Biochemist: The target is a bacterial YegP family protein, or possibly one domain of it: MSAYFKLFKASNGQYFFTLHSSGNHETVLNASETYHTKQGAQNGIDSVKSNAPAASNYTKQTDASGQYRFRLQAQNNKAIGVSEAYTTAQNRDNGITWVMNNAPGATTVDHT

The starting design is an antibody Fv: VH: QVQLVQSGAEVKKPGSSVKVSCKASGYTLYLDVINWVRQAPGQGLEWMGRVLPLYGVIDYAEKFKKRVTITADKSTSTAYMELSSLRSEDTAVYYCARGKSLNNGLDYWGQGTLVTVSS VL: EIVLTQSPDFQSVTPKEKVTITCSANSAVENFYWYQQKPDQSPKLWVHGTSKRYSGVPSRFSGSGSGTDFTLTINSLEAEDAATYYCHHVEDFTSTFGGGTKVEIK

A model of the two together, with the target as the first chain:
């Protein structure tokens, strides 16, 4: 597998997830919010997997420091994931392609 | 370019507290993981803890958890580390450092804040 | 708690020769990094994801390893490579550094 999710319970009792590359284990995409329940976070993971294949679900951002990011949105335009920071637009766009291709088939590692 | 700017050097007496600030310039702090790392003179790097402002999560190294408080203010893009009950062995340079996300390496470091604890 | 043990603590090496630094963990780690620090400077991320050189790092540096045993190699030492090198792991809720390896030009 080239990608996997981690599912966490935070110290404040809420849940979140991250998406990782299997090659170097670094985080590529973060949940845009925390969830009150474990099932809520799992639904968020399923939403990432189902929405990831369509390029139209991604929005691109450039911040004032010149860093590039993207967000993945659900069908209701609610953001469900936010990317790591990239130093170039090309690497940010490569990150989008990577998530499109790898998130749908990713497994989940439960760290709750 | 990401910059982390720390507050200036401090001289403290044993038993007091110090609060070091770390301001992130030009971007939204809450998307990053801010770590605190110290280095005593002639010694190695020592991880103290981190804050994940997006989630309101704070993790502490066991050695420091009773004396350290790490916080972040998203509106000012500033993280803080407060170390209480200072001892002479707490004399060190204190660094803030960011990771792009959870479990990532520390790709940007502040300039360091020297804290000297002496009678 | 994961402990990272670096070896050696210190090396004095003739220019152009190979430098090998090892870092051993007391249990398996996945998120592994190397940093370079020169005197009176902040550390710099040098190798990330075990083996990927960070931007601007010369190709003479390479990282390798997995599980508990990791290596940083400088295949032909240059004067500007004299520094202290630290290994580092990141887990879900904690992180530690190795003790450091100081590299000097003989």
């Amino acid at each position: 597998m080239s990608a996997y999710f981690k599912l966490f319970k935070a110290s404040n009792g809420q849940y979140f997830f991250t998406l990782h590359s299997s090659g170097n284990h670094e985080t590529v995409l973060n949940a845009s919010e925390t969830y009150h329940t474990k099932q809520g976070a799992q639904n968020g993971i399923d939403s990432v997997k189902s929405n990831a294949p369509a390029a139209s679900n991604y929005t691109k951002q450039t911040d004032a420091s010149g860093q590039y990011r993207f967000r993945l949105q659900a069908q209701n335009n609610k953001a469900i994931g936010v990317s790591e920071a990239y130093t170039t637009a090309q690497n940010r766009d490569n990150g989008i392609t990577w998530v499109m291709n790898n998130a749908p088939g990713a497994t989940t590692v439960d760290h709750t | 370019q990401v910059q982390l700017v720390q507050s200036g050097a401090e001289v403290k007496k044993p038993g007091s507290s110090v609060k070091v600030s770390c301001k992130a310039s030009g971007y939204t702090l809450y998307l990053d993981v801010i770590n605190w790392v110290r280095q005593a003179p002639g010694q190695g790097l020592e991880w103290m803890g981190r804050v994940l402002p997006l989630y309101g999560v704070i993790d502490y190294a066991e050695k420091f958890k009773k004396r350290v408080t790490i916080t972040a203010d998203k509106s000012t893009s500033t993280a803080y580390m407060e170390l209480s009950s200072l001892r002479s062995e707490d004399t060190a340079v204190y660094y803030c450092a960011r990771g792009k996300s959870l479990n990532n390496g520390l790709d940007y470091w502040g300039q360091g804040t020297l804290v000297t604890v002496s009678s | 708690e994961i402990v990272l043990t670096q070896s050696p603590d210190f090396q004095s090496v003739t220019p152009k020769e190979k430098v090998t630094i090892t870092c051993s963990a007391n249990s398996a780690v996945e998120n592994f990094y190397w940093y370079q620090q020169k005197p009176d400077q902040s550390p710099k991320l040098w190798v990330h994801g075990t083996s990927k050189r960070y931007s601007g790092v010369p190709s003479r540096f390479s990282g390798s390893g997995s599980g508990t045993d990791f290596t940083l190699t400088i295949n032909s030492l240059e004067a500007e490579d004299a520094a202290t090198y630290y290994c580092h792991h990141v887990e879900d809720f904690t992180s530690t550094f190795g003790g450091g390896t100081k590299v000097e030009i003989k």

How does it sit?

Structural biologist: Every structure and binding effect here is computed, and none is measured. Numbering is sequential along each chain, with H: for heavy, L: for light and no prefix for the target. CDR-H3 lies across Phe8, Phe16, Thr27, Asn30 and Glu84. CDR-H1 faces Ser65, Arg69 and Val82, while CDR-H2 reaches Phe16 and Thr34. The light chain meets Lys6, Phe8, His25, Glu26 and His111.

Biochemist: What happens with H:Asn104Asp in CDR-H3 and L:Glu30Tyr in CDR-L1?

Structural biologist: The pair is a far poorer predicted binder. Originally H:Asn104 hydrogen-bonds to Glu84 and the Thr27 backbone, and L:Glu30 rests against His25. The variant has no reliable placement. Aspartate might repel Glu84, but the swaps cannot be separated.

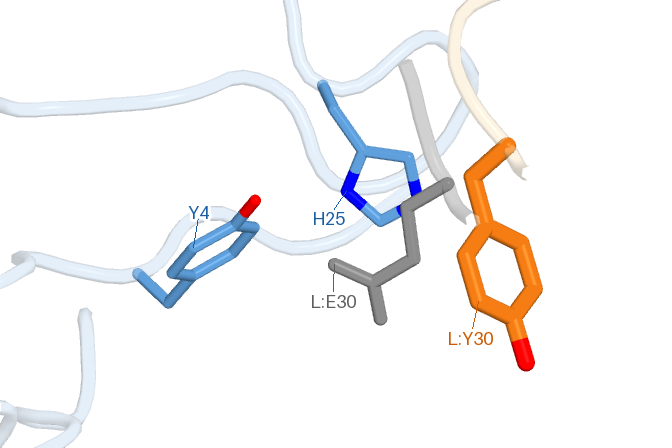
L:Glu30Tyr near Tyr4 and His25, with the old side chain gray, the new one orange and target residues blue. Only one of the repeated predictions is pictured each time, with dashes for its possible hydrogen bonds; a bond that most other predictions lack is treated as absent in the text.

Biochemist: And H:Tyr55Leu in CDR-H2 with L:Phe93Ser in CDR-L3?

Structural biologist: The predicted effect is negative. Leucine keeps Phe16 and meets Ser32 and Glu33, but gives up tyrosine's hydrogen bonds to Asn12 and Ala31. Serine loses phenylalanine's contact with Phe8, and the salt bridge from H:Lys100 to Glu84 also goes. Either swap could be responsible.

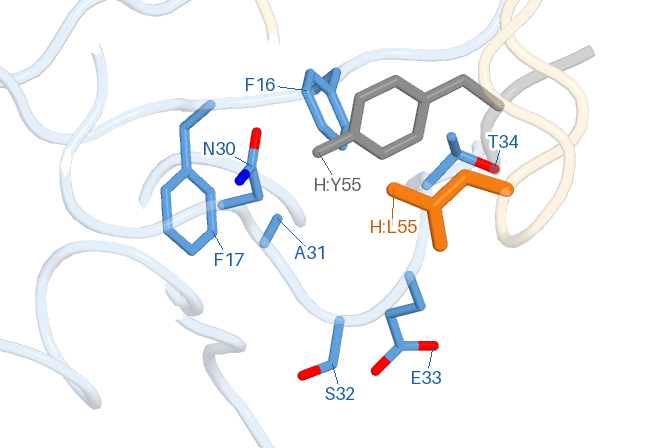
H:Tyr55Leu beside Phe16, Ser32, Glu33 and Thr34.

Biochemist: How about H:Tyr27Phe in CDR-H1 with L:Asp92Ser in CDR-L3?

Structural biologist: That underperforms in silico. H:Tyr27 ordinarily leans on Ser65, while L:Asp92 pairs with Lys6, touches Phe8 and hydrogen-bonds to His111. The new arrangement is uncertain, so blaming the missing charge is only an inference.

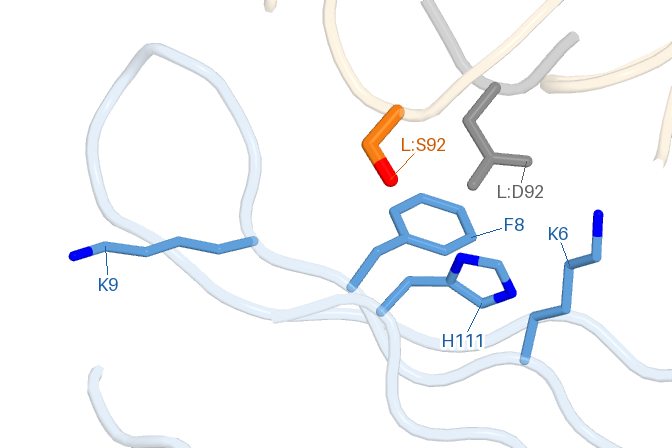
L:Asp92Ser near Lys6, Phe8 and His111.

Biochemist: What does H:Gly56Ser in CDR-H2 do?

Structural biologist: Predicted binding is essentially unchanged, and the starting design stays. Glycine and serine both just graze Asn12, so a small side chain seems tolerated at this edge.

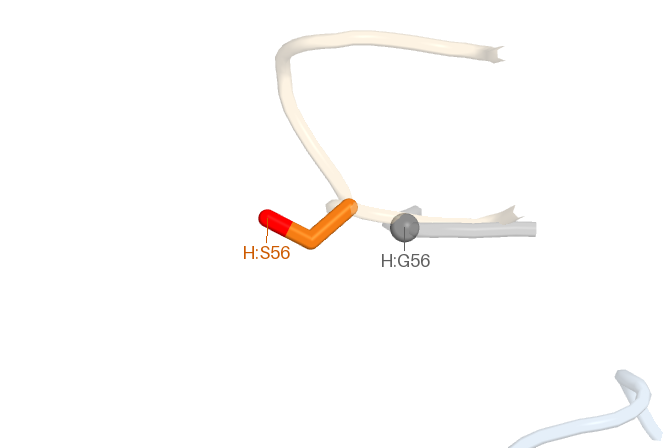
H:Gly56Ser, with no target residue close enough to be drawn.

Biochemist: Next, H:Asp32Lys in CDR-H1 and H:Leu102Phe in CDR-H3?

Structural biologist: They bring a large predicted loss. H:Asp32 normally forms a salt bridge with Arg69, and H:Leu102 nestles against Phe8 and Phe16. With no dependable model of the variant, charge repulsion from lysine and crowding from phenylalanine both remain possible.

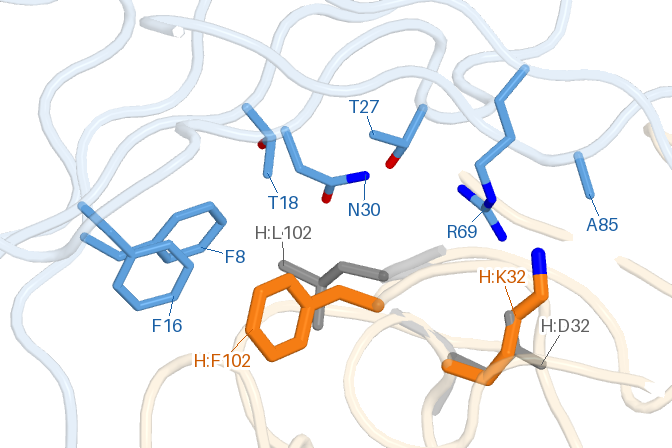
H:Leu102Phe and H:Asp32Lys among Phe8, Phe16, Thr27 and Arg69.

Biochemist: What of H:Asn103Gly in CDR-H3 with L:Thr94Ser in CDR-L3?

Structural biologist: This is a far better predicted binder and becomes the running best. Asparagine only skims Lys6, His20 and Thr27, glycine only Thr27, and neither residue at L:94 holds the target. Elsewhere, H:Ser101 now meets Glu84, L:Asn31 hydrogen-bonds to the His25 backbone, and L:His48 lies against Glu26. Glycine may let the loop settle closer, though neither swap is isolated.

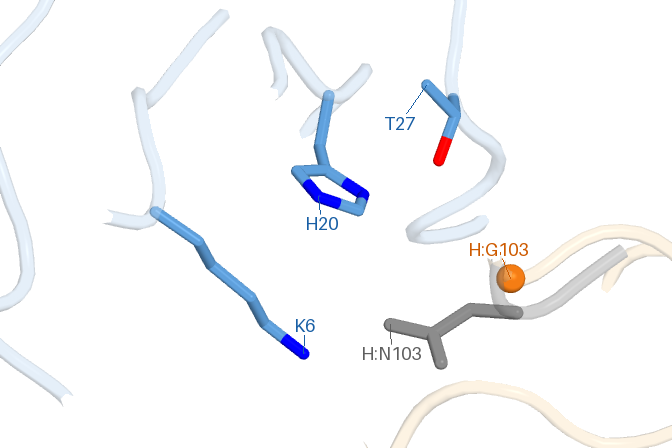
H:Asn103Gly near Lys6, His20 and Thr27.

Biochemist: On that background, what about H:Tyr55Leu with H:Ser101Gly in CDR-H3?

Structural biologist: The step is predicted to diminish binding greatly. Leucine retains Phe16, Glu33 and Thr34, without the bond to Ala31. Glycine loses serine's hydrogen bond to Asn30 and its fit against Thr27 and Glu84, and the recently gained light-chain contacts vanish. Serine may brace the loop, although both swaps remove something.

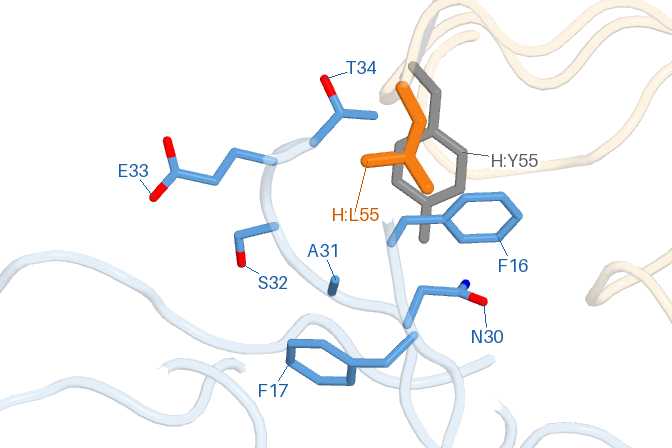
H:Tyr55Leu facing Phe16, Ala31, Glu33 and Thr34.

Biochemist: And H:Leu31Ile in CDR-H1 with H:Tyr108Asp in CDR-H3?

Structural biologist: The predicted effect is neutral, so neither is kept. The branched isoleucine touches Asn30 and Val82 in place of Arg69, and aspartate drops a faint contact with Thr87. H:Arg98 loses its bond to Gln67 and H:Lys100 its bridge to Glu84, with no evident net cost.

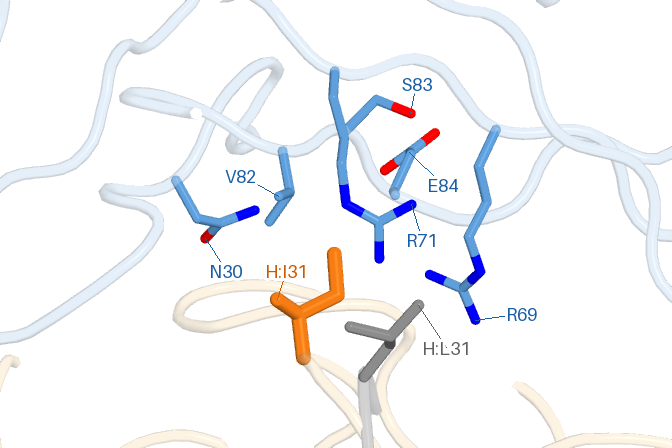
H:Leu31Ile near Asn30, Arg69 and Val82.

Biochemist: What does L:Phe93Tyr do alone?

Structural biologist: It performs about equally in silico and is not adopted. Phenylalanine lies against Phe8 and Lys9, whereas tyrosine lies against Lys9 and Ala10 and hydrogen-bonds to the Lys9 backbone. That looks like an even trade.

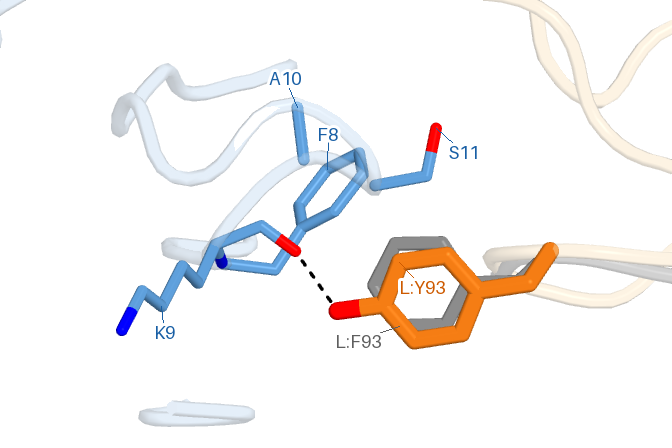
L:Phe93Tyr beside Phe8, Lys9 and Ala10.

Biochemist: How do the neighbours H:Tyr55Ile and H:Gly56Tyr fare?

Structural biologist: They give a predicted loss. Isoleucine touches Ser32, Glu33 and Thr34 but loses Phe16 and the Ala31 bond. The new tyrosine, like glycine, hardly reaches Asn12. Uncovering Phe16 may matter, as may replacing a flexible glycine with a bulky ring.

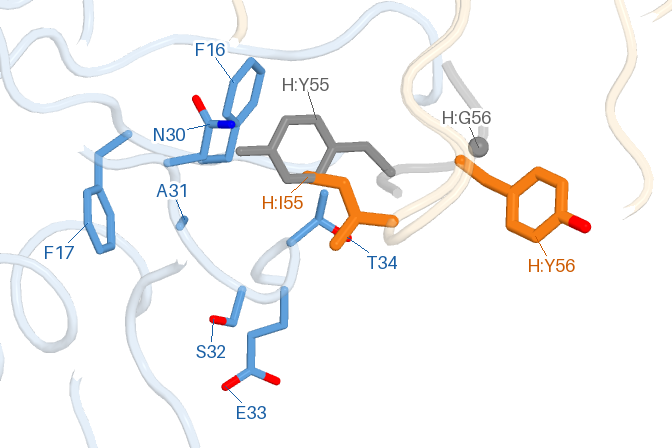
H:Tyr55Ile and H:Gly56Tyr near Phe16, Ser32, Glu33 and Thr34.

Biochemist: What about H:Tyr55Leu with H:Asn104His?

Structural biologist: Together they outperform the running best in silico, and both are carried forward. Leucine trades the Ala31 bond for contact with Ser32, keeping Phe16, Glu33 and Thr34. Histidine keeps the Thr27 backbone bond and, instead of hydrogen-bonding to Glu84, sets its ring against Glu26, Thr27 and Glu84. H:Leu54 also gains Val82, H:Val57 gains Phe16, and L:Glu30 pairs with Lys6. Leucine's earlier setbacks may therefore reflect its partner swaps, though its own contribution is unknown.

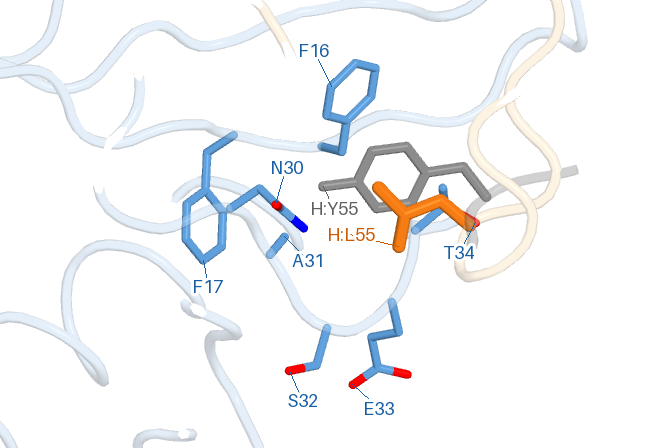
H:Tyr55Leu alongside Phe16, Ser32, Glu33 and Thr34.

Biochemist: And L:Phe93Ser by itself?

Structural biologist: The predicted effect is strongly negative. Serine leaves Phe8 and merely brushes Ser11, while H:Val57 loses Phe16 and L:Glu30 loses Lys6. Since tyrosine is tolerated on an earlier background, this position appears to need a large ring against the target's strand.

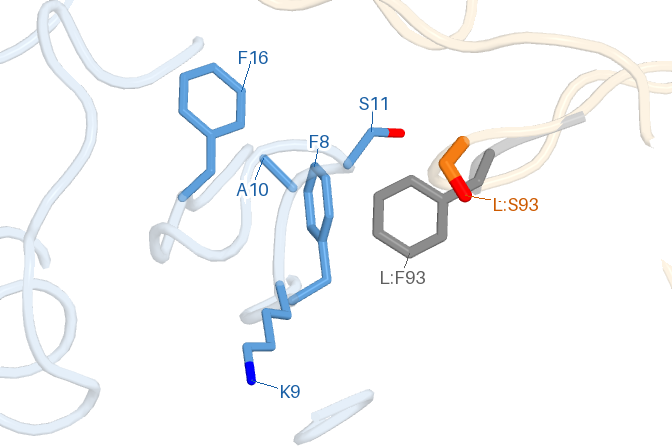
L:Phe93Ser near Phe8, Lys9 and Ser11.

Biochemist: What happens with H:Leu31Glu?

Structural biologist: It is predicted to boost binding and becomes the running best. Leucine touches Arg69 and bonds to it through the backbone. Glutamate lies against Arg69 and Val82 and forms salt bridges with Arg69 and Arg71. Matching this positive patch with an acid is the likely reason.

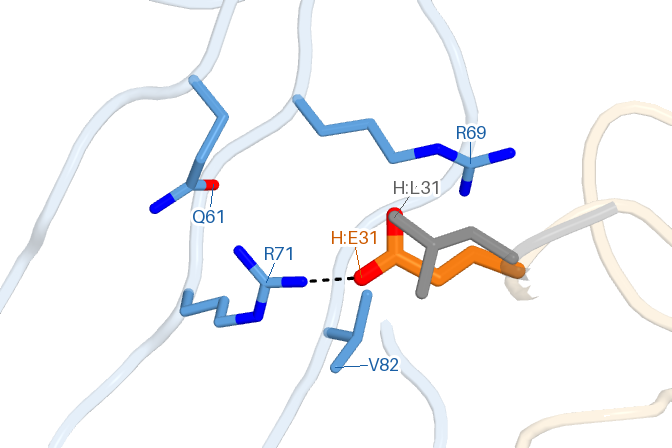
H:Leu31Glu facing Arg69, Arg71 and Val82.

Biochemist: How about H:Tyr27Asp with L:Asp92Gly?

Structural biologist: That makes a poorer predicted binder. Aspartate at H:27 gives up tyrosine's contacts with Asp63 and Ser65. Glycine at L:92 loses Lys6 and His111 and scarcely meets Phe8. These positions again change together, so the cost cannot be divided.

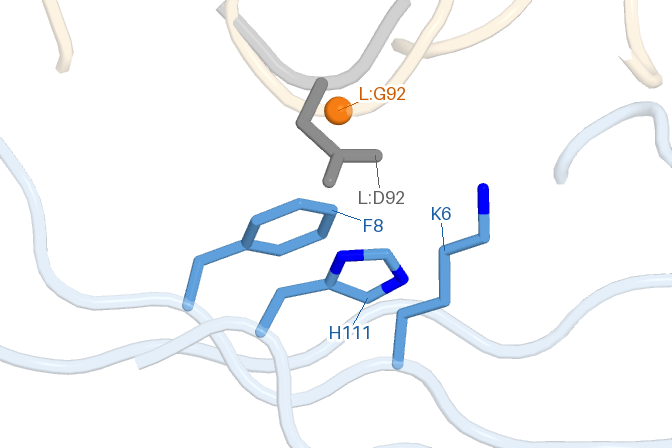
L:Asp92Gly beside Lys6, Phe8 and His111.

Biochemist: And H:Glu31Gly with H:Leu54Phe in CDR-H2?

Structural biologist: The pair underperforms in silico. Glycine forfeits the arginine salt bridges, and phenylalanine touches Ser32 where leucine touches Val82. H:Tyr30 picks up Arg71 and Val82, apparently without compensating. This fits a useful role for glutamate, though phenylalanine may contribute to the loss.

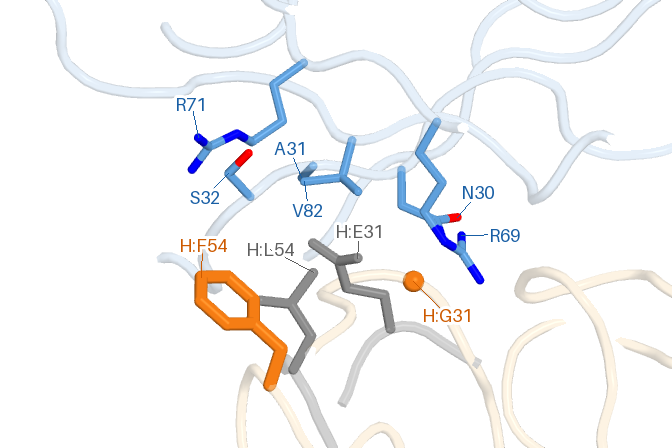
H:Glu31Gly and H:Leu54Phe near Ser32, Arg69, Arg71 and Val82.

Biochemist: What does H:Leu52Phe in CDR-H2 do?

Structural biologist: Predicted binding stays level, and leucine remains. The larger ring makes fuller contact with Asn30, but H:Leu55 loses Ser32, so the changes may cancel.

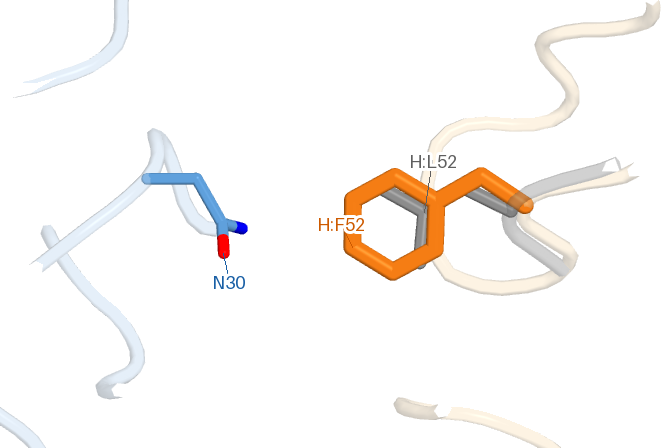
H:Leu52Phe next to Asn30.

Biochemist: And H:Leu55Arg?

Structural biologist: It causes a large predicted loss. Arginine keeps Phe16 and Ser32 and hydrogen-bonds to the Ala31 and Ser32 backbones, but leaves Glu33 and Thr34. H:Leu54 loses Val82, H:Val57 loses Phe16, and H:Glu31 loses its bridge to Arg69. A long charged side chain seems to unsettle its neighbours despite the added bonds.

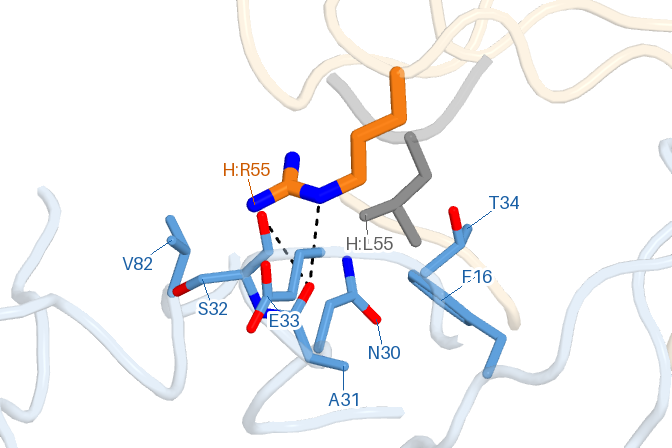
H:Leu55Arg among Phe16, Ala31, Ser32 and Thr34.

Biochemist: Which design comes out best overall?

Structural biologist: The one carrying H:Leu31Glu, H:Tyr55Leu, H:Asn103Gly, H:Asn104His and L:Thr94Ser: VH: QVQLVQSGAEVKKPGSSVKVSCKASGYTLYEDVINWVRQAPGQGLEWMGRVLPLLGVIDYAEKFKKRVTITADKSTSTAYMELSSLRSEDTAVYYCARGKSLGHGLDYWGQGTLVTVSS VL: EIVLTQSPDFQSVTPKEKVTITCSANSAVENFYWYQQKPDQSPKLWVHGTSKRYSGVPSRFSGSGSGTDFTLTINSLEAEDAATYYCHHVEDFSSTFGGGTKVEIK

It is a far better predicted binder than the start, with a confidently modelled interface.

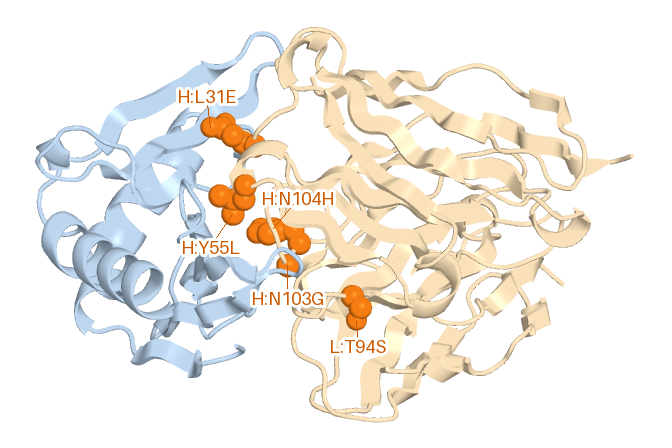
The whole final complex, with the target pale blue, the binder pale orange and side chains that differ from the start as orange spheres.

Biochemist: So what does this target want from a binder?

Structural biologist: The predictions favor acids facing its basic residues and nonpolar cover for its phenylalanines. The clearest cases, from single swaps, are glutamate at H:31 against Arg69 and Arg71, an aromatic ring at L:93 near Phe8 and Lys9, and leucine over arginine at H:55 beside Phe16.

Paired steps give less certain support for keeping H:Asp32 at Arg69, L:Asp92 at Lys6 and His111, H:Tyr27 at Ser65, H:Ser101 at Asn30 and H:Leu102 at Phe16. They also favor H:Gly103 with L:Ser94, and H:His104, lying between Glu26 and Glu84, with H:Leu55.

Avoid shrinking L:93 to serine or putting arginine at H:55, and be wary of placing like charges opposite Arg69 or Glu84. An extra contact or hydrogen bond brings no assured predicted gain when neighbouring residues lose theirs.